The binder covered a patch of a bacterial GYD domain protein where a helix, offering small and nonpolar side chains between charged ones, lay beside the edge of a β-strand.

Target sequence: MSLYIMLSTLSESGRRVLRERPGWIRKVNADVKRMGARVLAQYAVLGPYDFVTVIEAPDNATISRVSVELGARGGVAGMTMAAIPLEEFISRLEHNGKAGARKKR

Starting binder, a 92-residue minibinder: FSEHFSEETIDRAGRVMWEIVRERLAAQGASPQDVLISARYDAKEGFSVEYILISDPSVRHSIFIPAEEMIEAFEANGLDELADEVRRAMAQ

Computed backbone of the complex, before any changes:
């Protein structure tokens, strides 16, 4: 399982649906879950994006499919970033640094 | 599309669009595990996809699937009512 951060924007039609039926967001999130991704956290935000979602998925191919299928539904578009927990990232640098020191010589 | 169609129909439509995107990625030398994708449907224009290669994220790539191509794909996959909905949206 890998970690991703999705930055989402609503289209004009999506904003209209949300205003009239706020529960629509729960339905969109249920679709993500059905596609095999797990929503760990989600936030409505202020700025150039409307939502930030932390997602766990088995691979990039799965999250790519989620992005395409969400877009096909209409009203929302998501951009996804691969993410690594910070402690895991630091640990990898410490191990790679030891291996990389051999190669630098 | 969820307003007028079952979840099964919407899921099938998503898979049809996913297959088209996969083929277009392959034609550009990319595969799903090597990219990060953003995709959006516009009722008047079609389906817009932007992606970056993980190996070179400074370059932006795009795939555009016109509404006509979506219609053909939906019809080829037995989604005729959905294809008709795309036609109606284009006319508006």
């Amino acid at each position: 399982m890998s970690l991703y951060i999705m930055l989402s924007t609503l289209s004009e039609s999506g904003r209209r649906v949300l205003r009239e039926r706020p529960g629509w967001i729960r339905k969109v999130n249920a679709d993500v879950k059905r596609m095999g991704a797990r929503v760990l956290a989600q936030y409505a935000v202020l700025g150039p994006y409307d939502f930030v979602t932390v997602i766990e998925a088995p691979d990039n191919a799965t999250i790519s499919r989620v992005s395409v299928e969400l877009g096909a539904r209409g009203g929302v578009a998501g951009m996804t970033m691969a993410a690594i927990p910070l402690e895991e990232f630091i640990s990898r640098l410490e191990h790679n640094g030891k291996a990389g020191a051999r190669k630098k010589r | 599309f969820s307003e007028h169609f079952s979840e099964e129909t919407i899921d099938r439509a998503g898979r049809v669009m996913w297959e088209i995107v996969r083929e277009r990625l392959a034609a550009q030398g990319a595969s799903p595990q090597d990219v990060l994708i953003s995709a959006r449907y516009d009722a008047k224009e079609g389906f817009s996809v932007e992606y970056i290669l993980i190996s070179d994220p400074s370059v932006r790539h795009s795939i555009f699937i016109p509404a006509e191509e979506m219609i053909e794909a939906f019809e080829a996959n037995g989604l005729d009512e959905l294809a008709d909905e795309v036609r109606r949206a284009m006319a508006q």

All structures and effects on binding described here were computed, and only experiments could confirm them.

The first variant carried aspartate in place of Glu3, arginine in place of Asp11, glutamate in place of Arg15 and glycine in place of Ser38, and ranked higher than the starting binder. In the binder's opening loop, Asp3 gained a salt bridge to target Arg21. On its first helix, Glu15 paired with target Arg65, while Arg11 only grazed target Glu69. Gly38 gave up serine's hydrogen bond to target Gly78. The new charge pairs probably helped, and all four mutations entered the parent sequence, the best design so far.

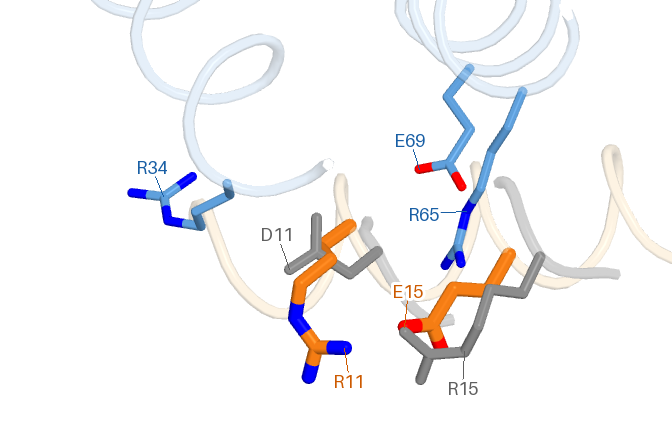
Arginine in place of Asp11 and glutamate in place of Arg15 near target Arg34, Arg65 and Glu69, with old side chains gray, new ones orange and target residues blue. Throughout, dashed lines are the polar contacts of just the one model drawn; the text counts only contacts that most of the models share.

Phenylalanine in place of Ile10, alanine in place of Trp18, aspartate in place of Gln33 and glycine in place of Ile54 ranked far lower, with no reliable binding mode. The binder's helical Trp18 had lain against target Ser64, Arg65 and Val68, a surface alanine would be too small to cover.

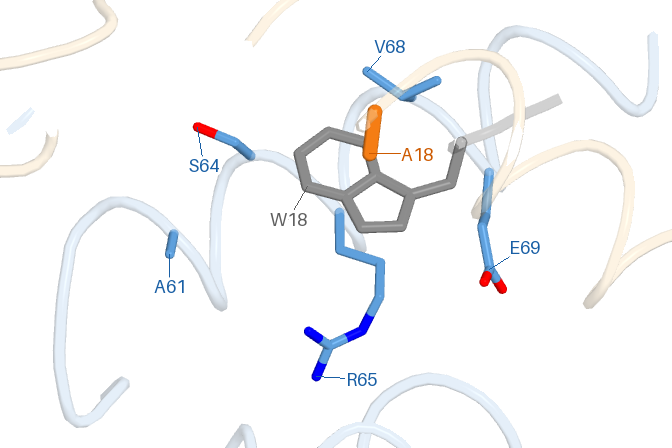
Alanine in place of Trp18, with target Ser64, Arg65 and Val68.

With glycine in place of Ile10 and asparagine in place of Arg40, the design ranked far lower and could not be placed confidently. Ile10 had rested on target Arg73, and Arg40, on the binder's first strand, on target Ala77. Glycine removes side-chain packing and can also destabilize a helix.

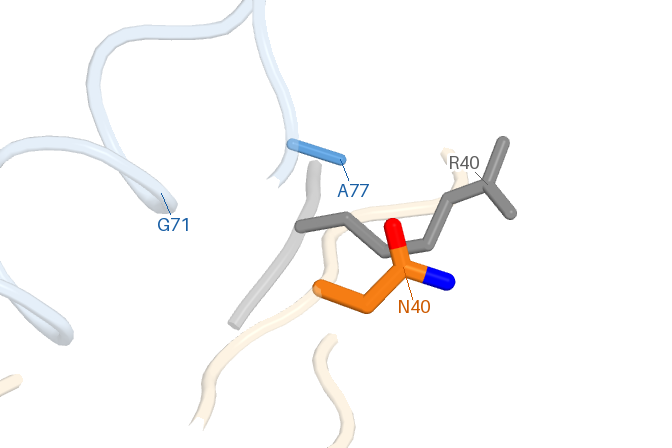
Asparagine in place of Arg40, with target Gly71 and Ala77.

Glutamate in place of Trp18 and tryptophan in place of Gln33 ranked far lower, leaving the docking uncertain. Gln33, in a binder loop, had shared a backbone hydrogen bond with target Asn60. Glutamate at binder position 18 might have paired with target Arg65, but offered little to nonpolar Val68 beside it.

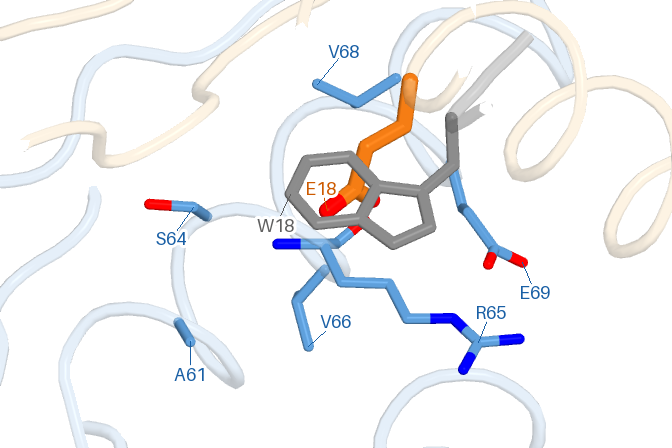
Glutamate in place of Trp18, overlaid on the parent complex near target Arg65 and Val68.

The next variant combined glutamate in place of Asp3, leucine in place of Gly14, alanine in place of Val21 and lysine in place of Phe47. It ranked far lower and found no dependable orientation. Binder Val21 and Phe47, from the first helix and second strand, had both covered target Val68, so lost hydrophobic packing was a plausible cause.

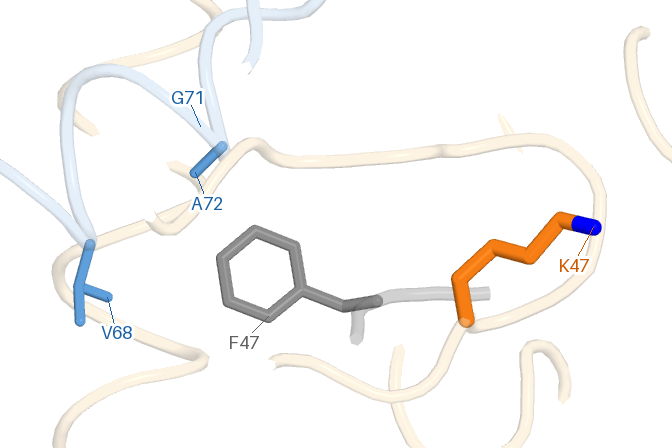
Lysine in place of Phe47, overlaid on the parent complex near target Val68, Gly71 and Ala72.

Asparagine in place of His4 and threonine in place of Ala39 ranked higher. Neither residue at binder position 4 held a lasting contact. Where Ala39 had touched target Val68, Thr39 made a backbone hydrogen bond with target Gly78. Binder Ile37 switched its backbone bonding from target Ser67 to Thr80, and binder Val35 bonded to target Asn60. Threonine favors strands and may have improved the pairing between the proteins. Both mutations were kept.

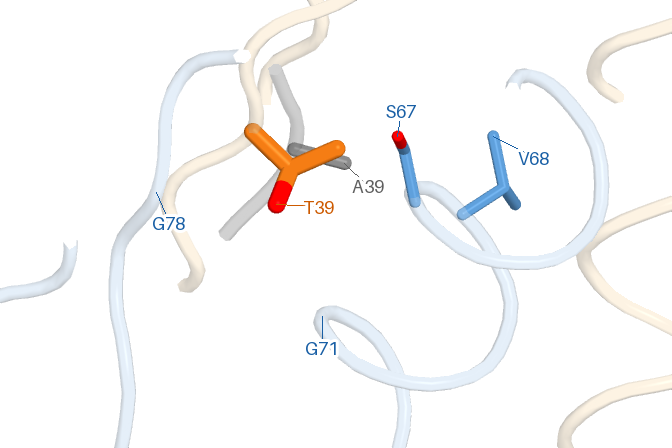
Threonine in place of Ala39, with target Ser67, Val68 and Gly78.

A variant with asparagine in place of Phe1 and alanine in place of Thr39 ranked lower. The binder's first residue lost its packing and backbone bond with target Arg73, and its strand lost the new bonds to target Asn60 and Thr80. Ala39 still bonded to target Gly78, so that link did not require threonine.

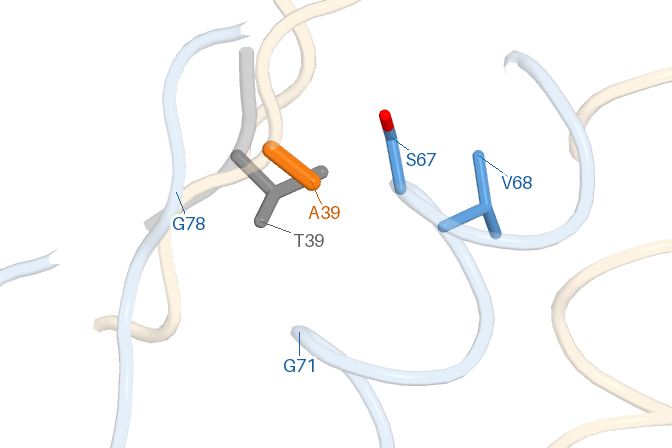
Alanine in place of Thr39, with target Ser67, Val68 and Gly78.

Glutamine in place of Trp18 ranked far lower, and no convincing complex emerged. This single mutation isolated the tryptophan's importance: a flexible polar side chain apparently could not replace its broad ring over target Ser64, Arg65 and Val68.

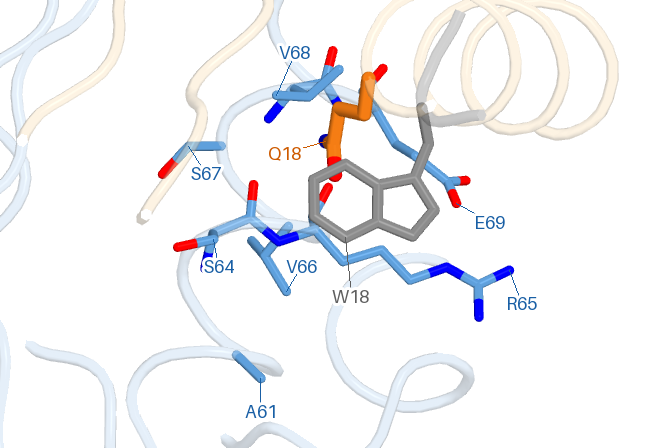
Glutamine in place of Trp18, overlaid on the parent complex near target Ser64, Arg65 and Val68.

Leucine in place of Phe1, together with methionine in place of Arg40, ranked far lower. The binder docked differently, with Leu1 only brushing target Arg73 and Met40 lying on target Met79 instead of Ala77. Either mutation could have caused the move.

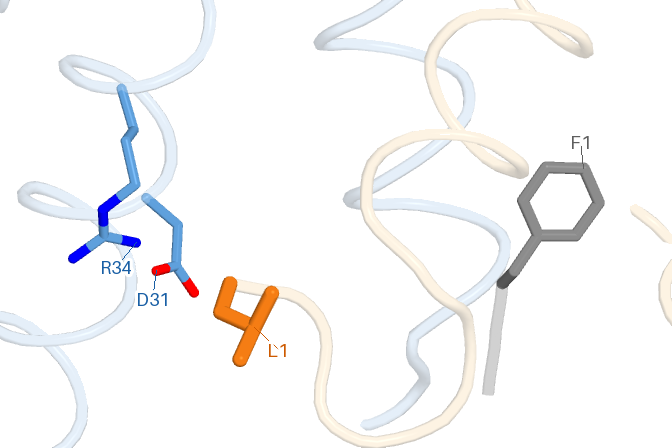
Leucine in place of Phe1 near target Asp31 and Arg34, with the parent overlaid on the new pose.

On its own, glutamate in place of Arg11 ranked far lower. Arg11 had packed against target Arg34 despite their like charges, whereas Glu11 hardly reached it. The binder shifted, and its Phe1 and Glu7 lost their bonds to target Arg73. Packing may have mattered more here than charge matching.

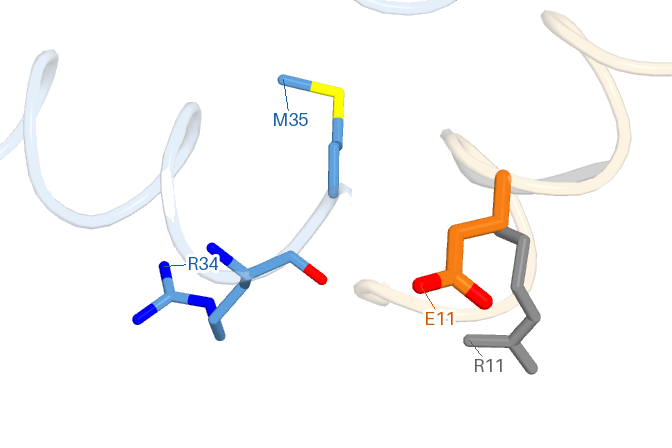
Glutamate in place of Arg11 near target Arg34 and Met35, with the parent overlaid on the new pose.

Valine in place of Ile10 and isoleucine in place of Leu36 ranked far lower. Val10 still touched target Arg73. On the binder's strand, however, Leu36 had reached target Tyr4, Met81 and Ala82, while Ile36 kept only Ala82, and neighboring Ile37 lost a hydrogen bond to target Thr80. Branching nearer the backbone probably fitted this spot poorly.

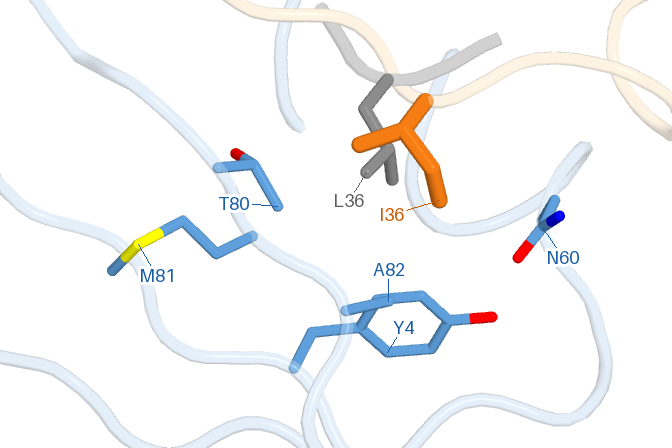
Isoleucine in place of Leu36, with target Tyr4, Met81 and Ala82.

Serine in place of Trp18 with methionine in place of Thr39 ranked far lower and lacked a trustworthy placement. Serine removed the binder's ring from the target helix, which might have been reason enough, so methionine's effect near target Gly78 stayed unresolved.

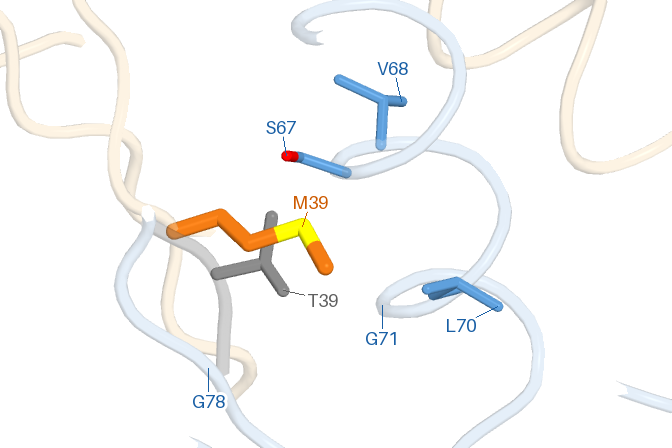
Methionine in place of Thr39, with target Ser67, Val68 and Gly78.

Another variant had isoleucine in place of Phe1, tyrosine in place of Glu7, valine in place of Leu36 and serine in place of Phe47, and ranked far lower. In the displaced binder, Ile1 moved to target Gly74 and Gly75, Tyr7 lacked the salt bridge to target Arg73, and the shorter Val36 kept only glancing contacts. Ser47 abandoned target Val68, Gly71 and Ala72.

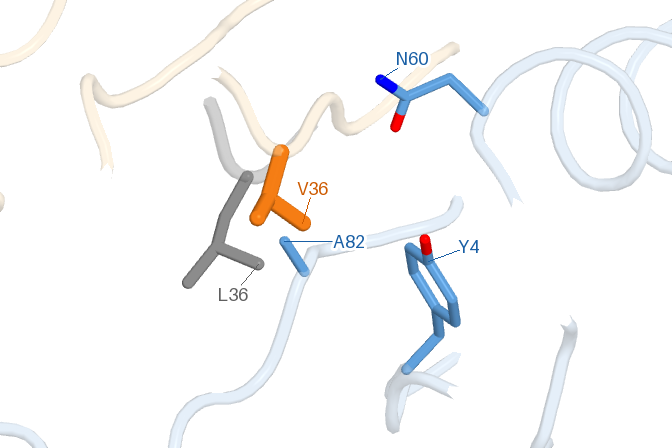
Valine in place of Leu36 near target Tyr4, Asn60 and Ala82, with the parent overlaid on the new pose.

Methionine in place of both Phe1 and Phe47, alanine in place of Leu36 and valine in place of Ile54 ranked far lower, without a credible docking. The replacements were all nonpolar, which suggested that size and shape mattered as well as hydrophobicity.

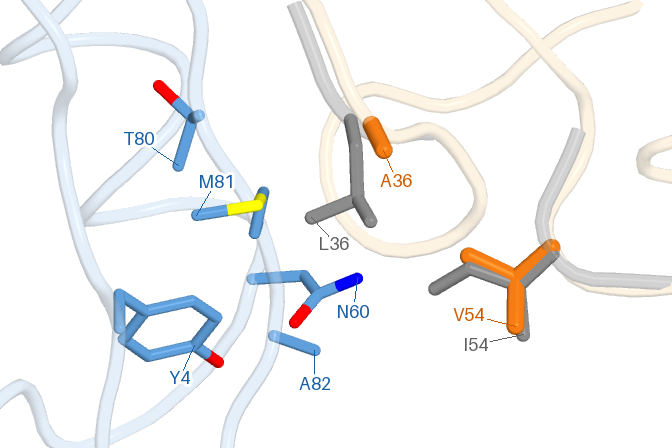
Alanine in place of Leu36 and valine in place of Ile54, overlaid on the parent complex near target Tyr4, Asn60 and Met81.

With lysine in place of Ile10, leucine in place of both Glu15 and Gln33, and isoleucine in place of Leu36, the variant ranked far lower. Its position on the target was uncertain, leaving no contacts to explain the drop, although Lys10 would have brought positive charge toward target Arg73.

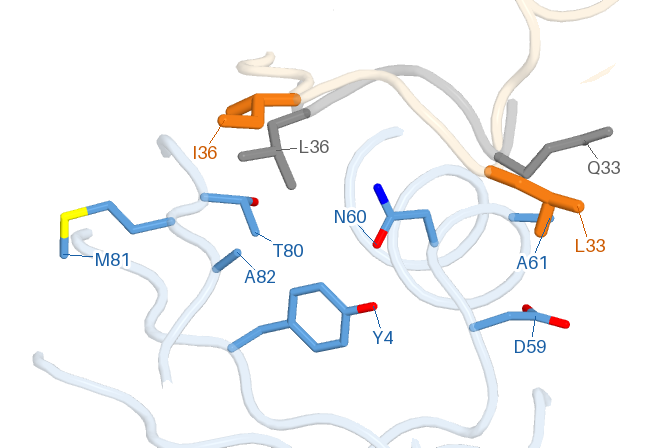
Isoleucine in place of Leu36 and leucine in place of Gln33, overlaid on the parent complex near target Tyr4, Asn60 and Met81.

Lysine in place of Ala13 ranked far higher and became the parent sequence. From the binder's first helix, alanine had made no steady contact, but lysine reached target Ala72, packing against it and hydrogen-bonding to its backbone. Carbonyls near a helix's end often lack partners, which may explain why an amine suited this spot. Binder Phe1 meanwhile traded its backbone bond to target Arg73 for packing on target Ser13, Gly14 and Val17.

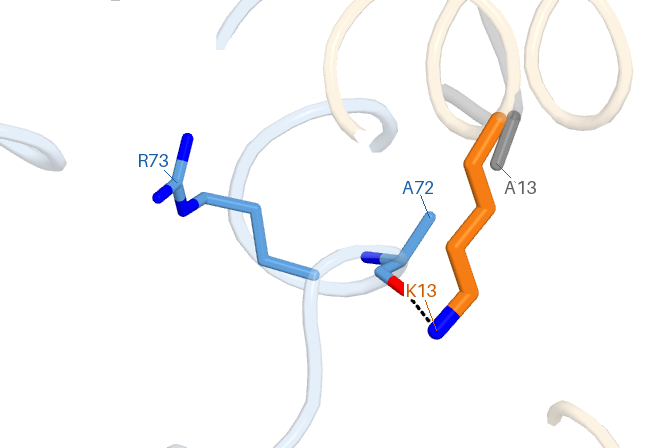
Lysine in place of Ala13, with target Ala72 and Arg73.

Arginine in place of Lys13 and phenylalanine in place of Ser55 ranked far lower. Arg13 bonded to the backbone of target Ala72 and Arg73 but no longer packed on Ala72, and binder Pro32 lost a backbone bond to target Asn60. Phe55, in a binder loop, made no lasting contact. These modest changes did not clearly account for so large a fall.

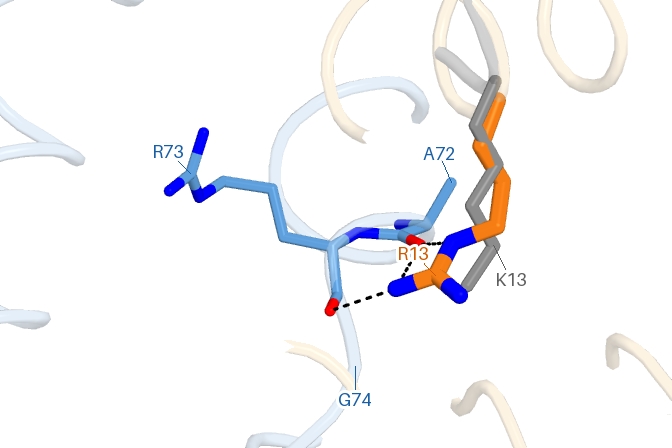
Arginine in place of Lys13, with target Ala72, Arg73 and Gly74.

The best design was therefore the variant that introduced Lys13, which also carried Asp3, Asn4, Arg11, Glu15, Gly38 and Thr39. It ranked far higher than the starting binder and had a confidently predicted interface.

Final sequence: FSDNFSEETIRRKGEVMWEIVRERLAAQGASPQDVLIGTRYDAKEGFSVEYILISDPSVRHSIFIPAEEMIEAFEANGLDELADEVRRAMAQ

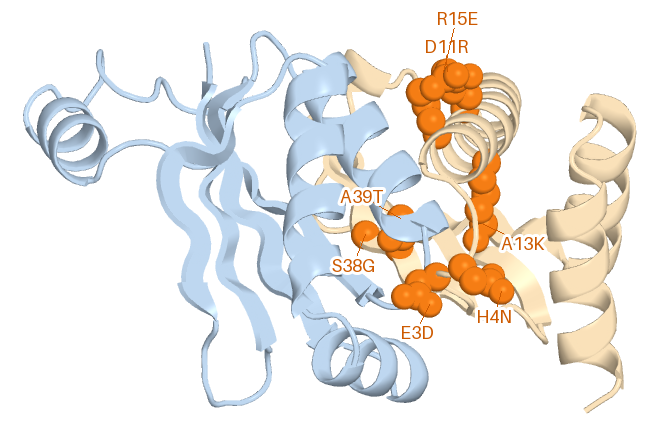
The final complex, with the target pale blue, the binder pale orange and side chains that differ from the start as orange spheres.

The predictions favored a binder that covered the target helix around Val68 and Ala72 with Trp18, supported by nonpolar Met17, Val21 and Phe47. Along the target's strand, they favored backbone pairing through binder Ile37 and Thr39, with Leu36 reaching target Tyr4 and Met81. Near target Arg73, they favored an aromatic Phe1, an aliphatic Ile10 and an acidic Glu7 on the binder, with Asp3 facing target Arg21. Single mutations gave the clearest evidence, supporting the binder's tryptophan at 18, lysine at 13 and arginine over glutamate at 11, while the other preferences rested on contacts and combined changes. The mutations to avoid, on these predictions, were small or polar replacements for Trp18, charge reversal at Arg11 and, less certainly, loss of either interface phenylalanine or a shorter or β-branched residue in place of Leu36.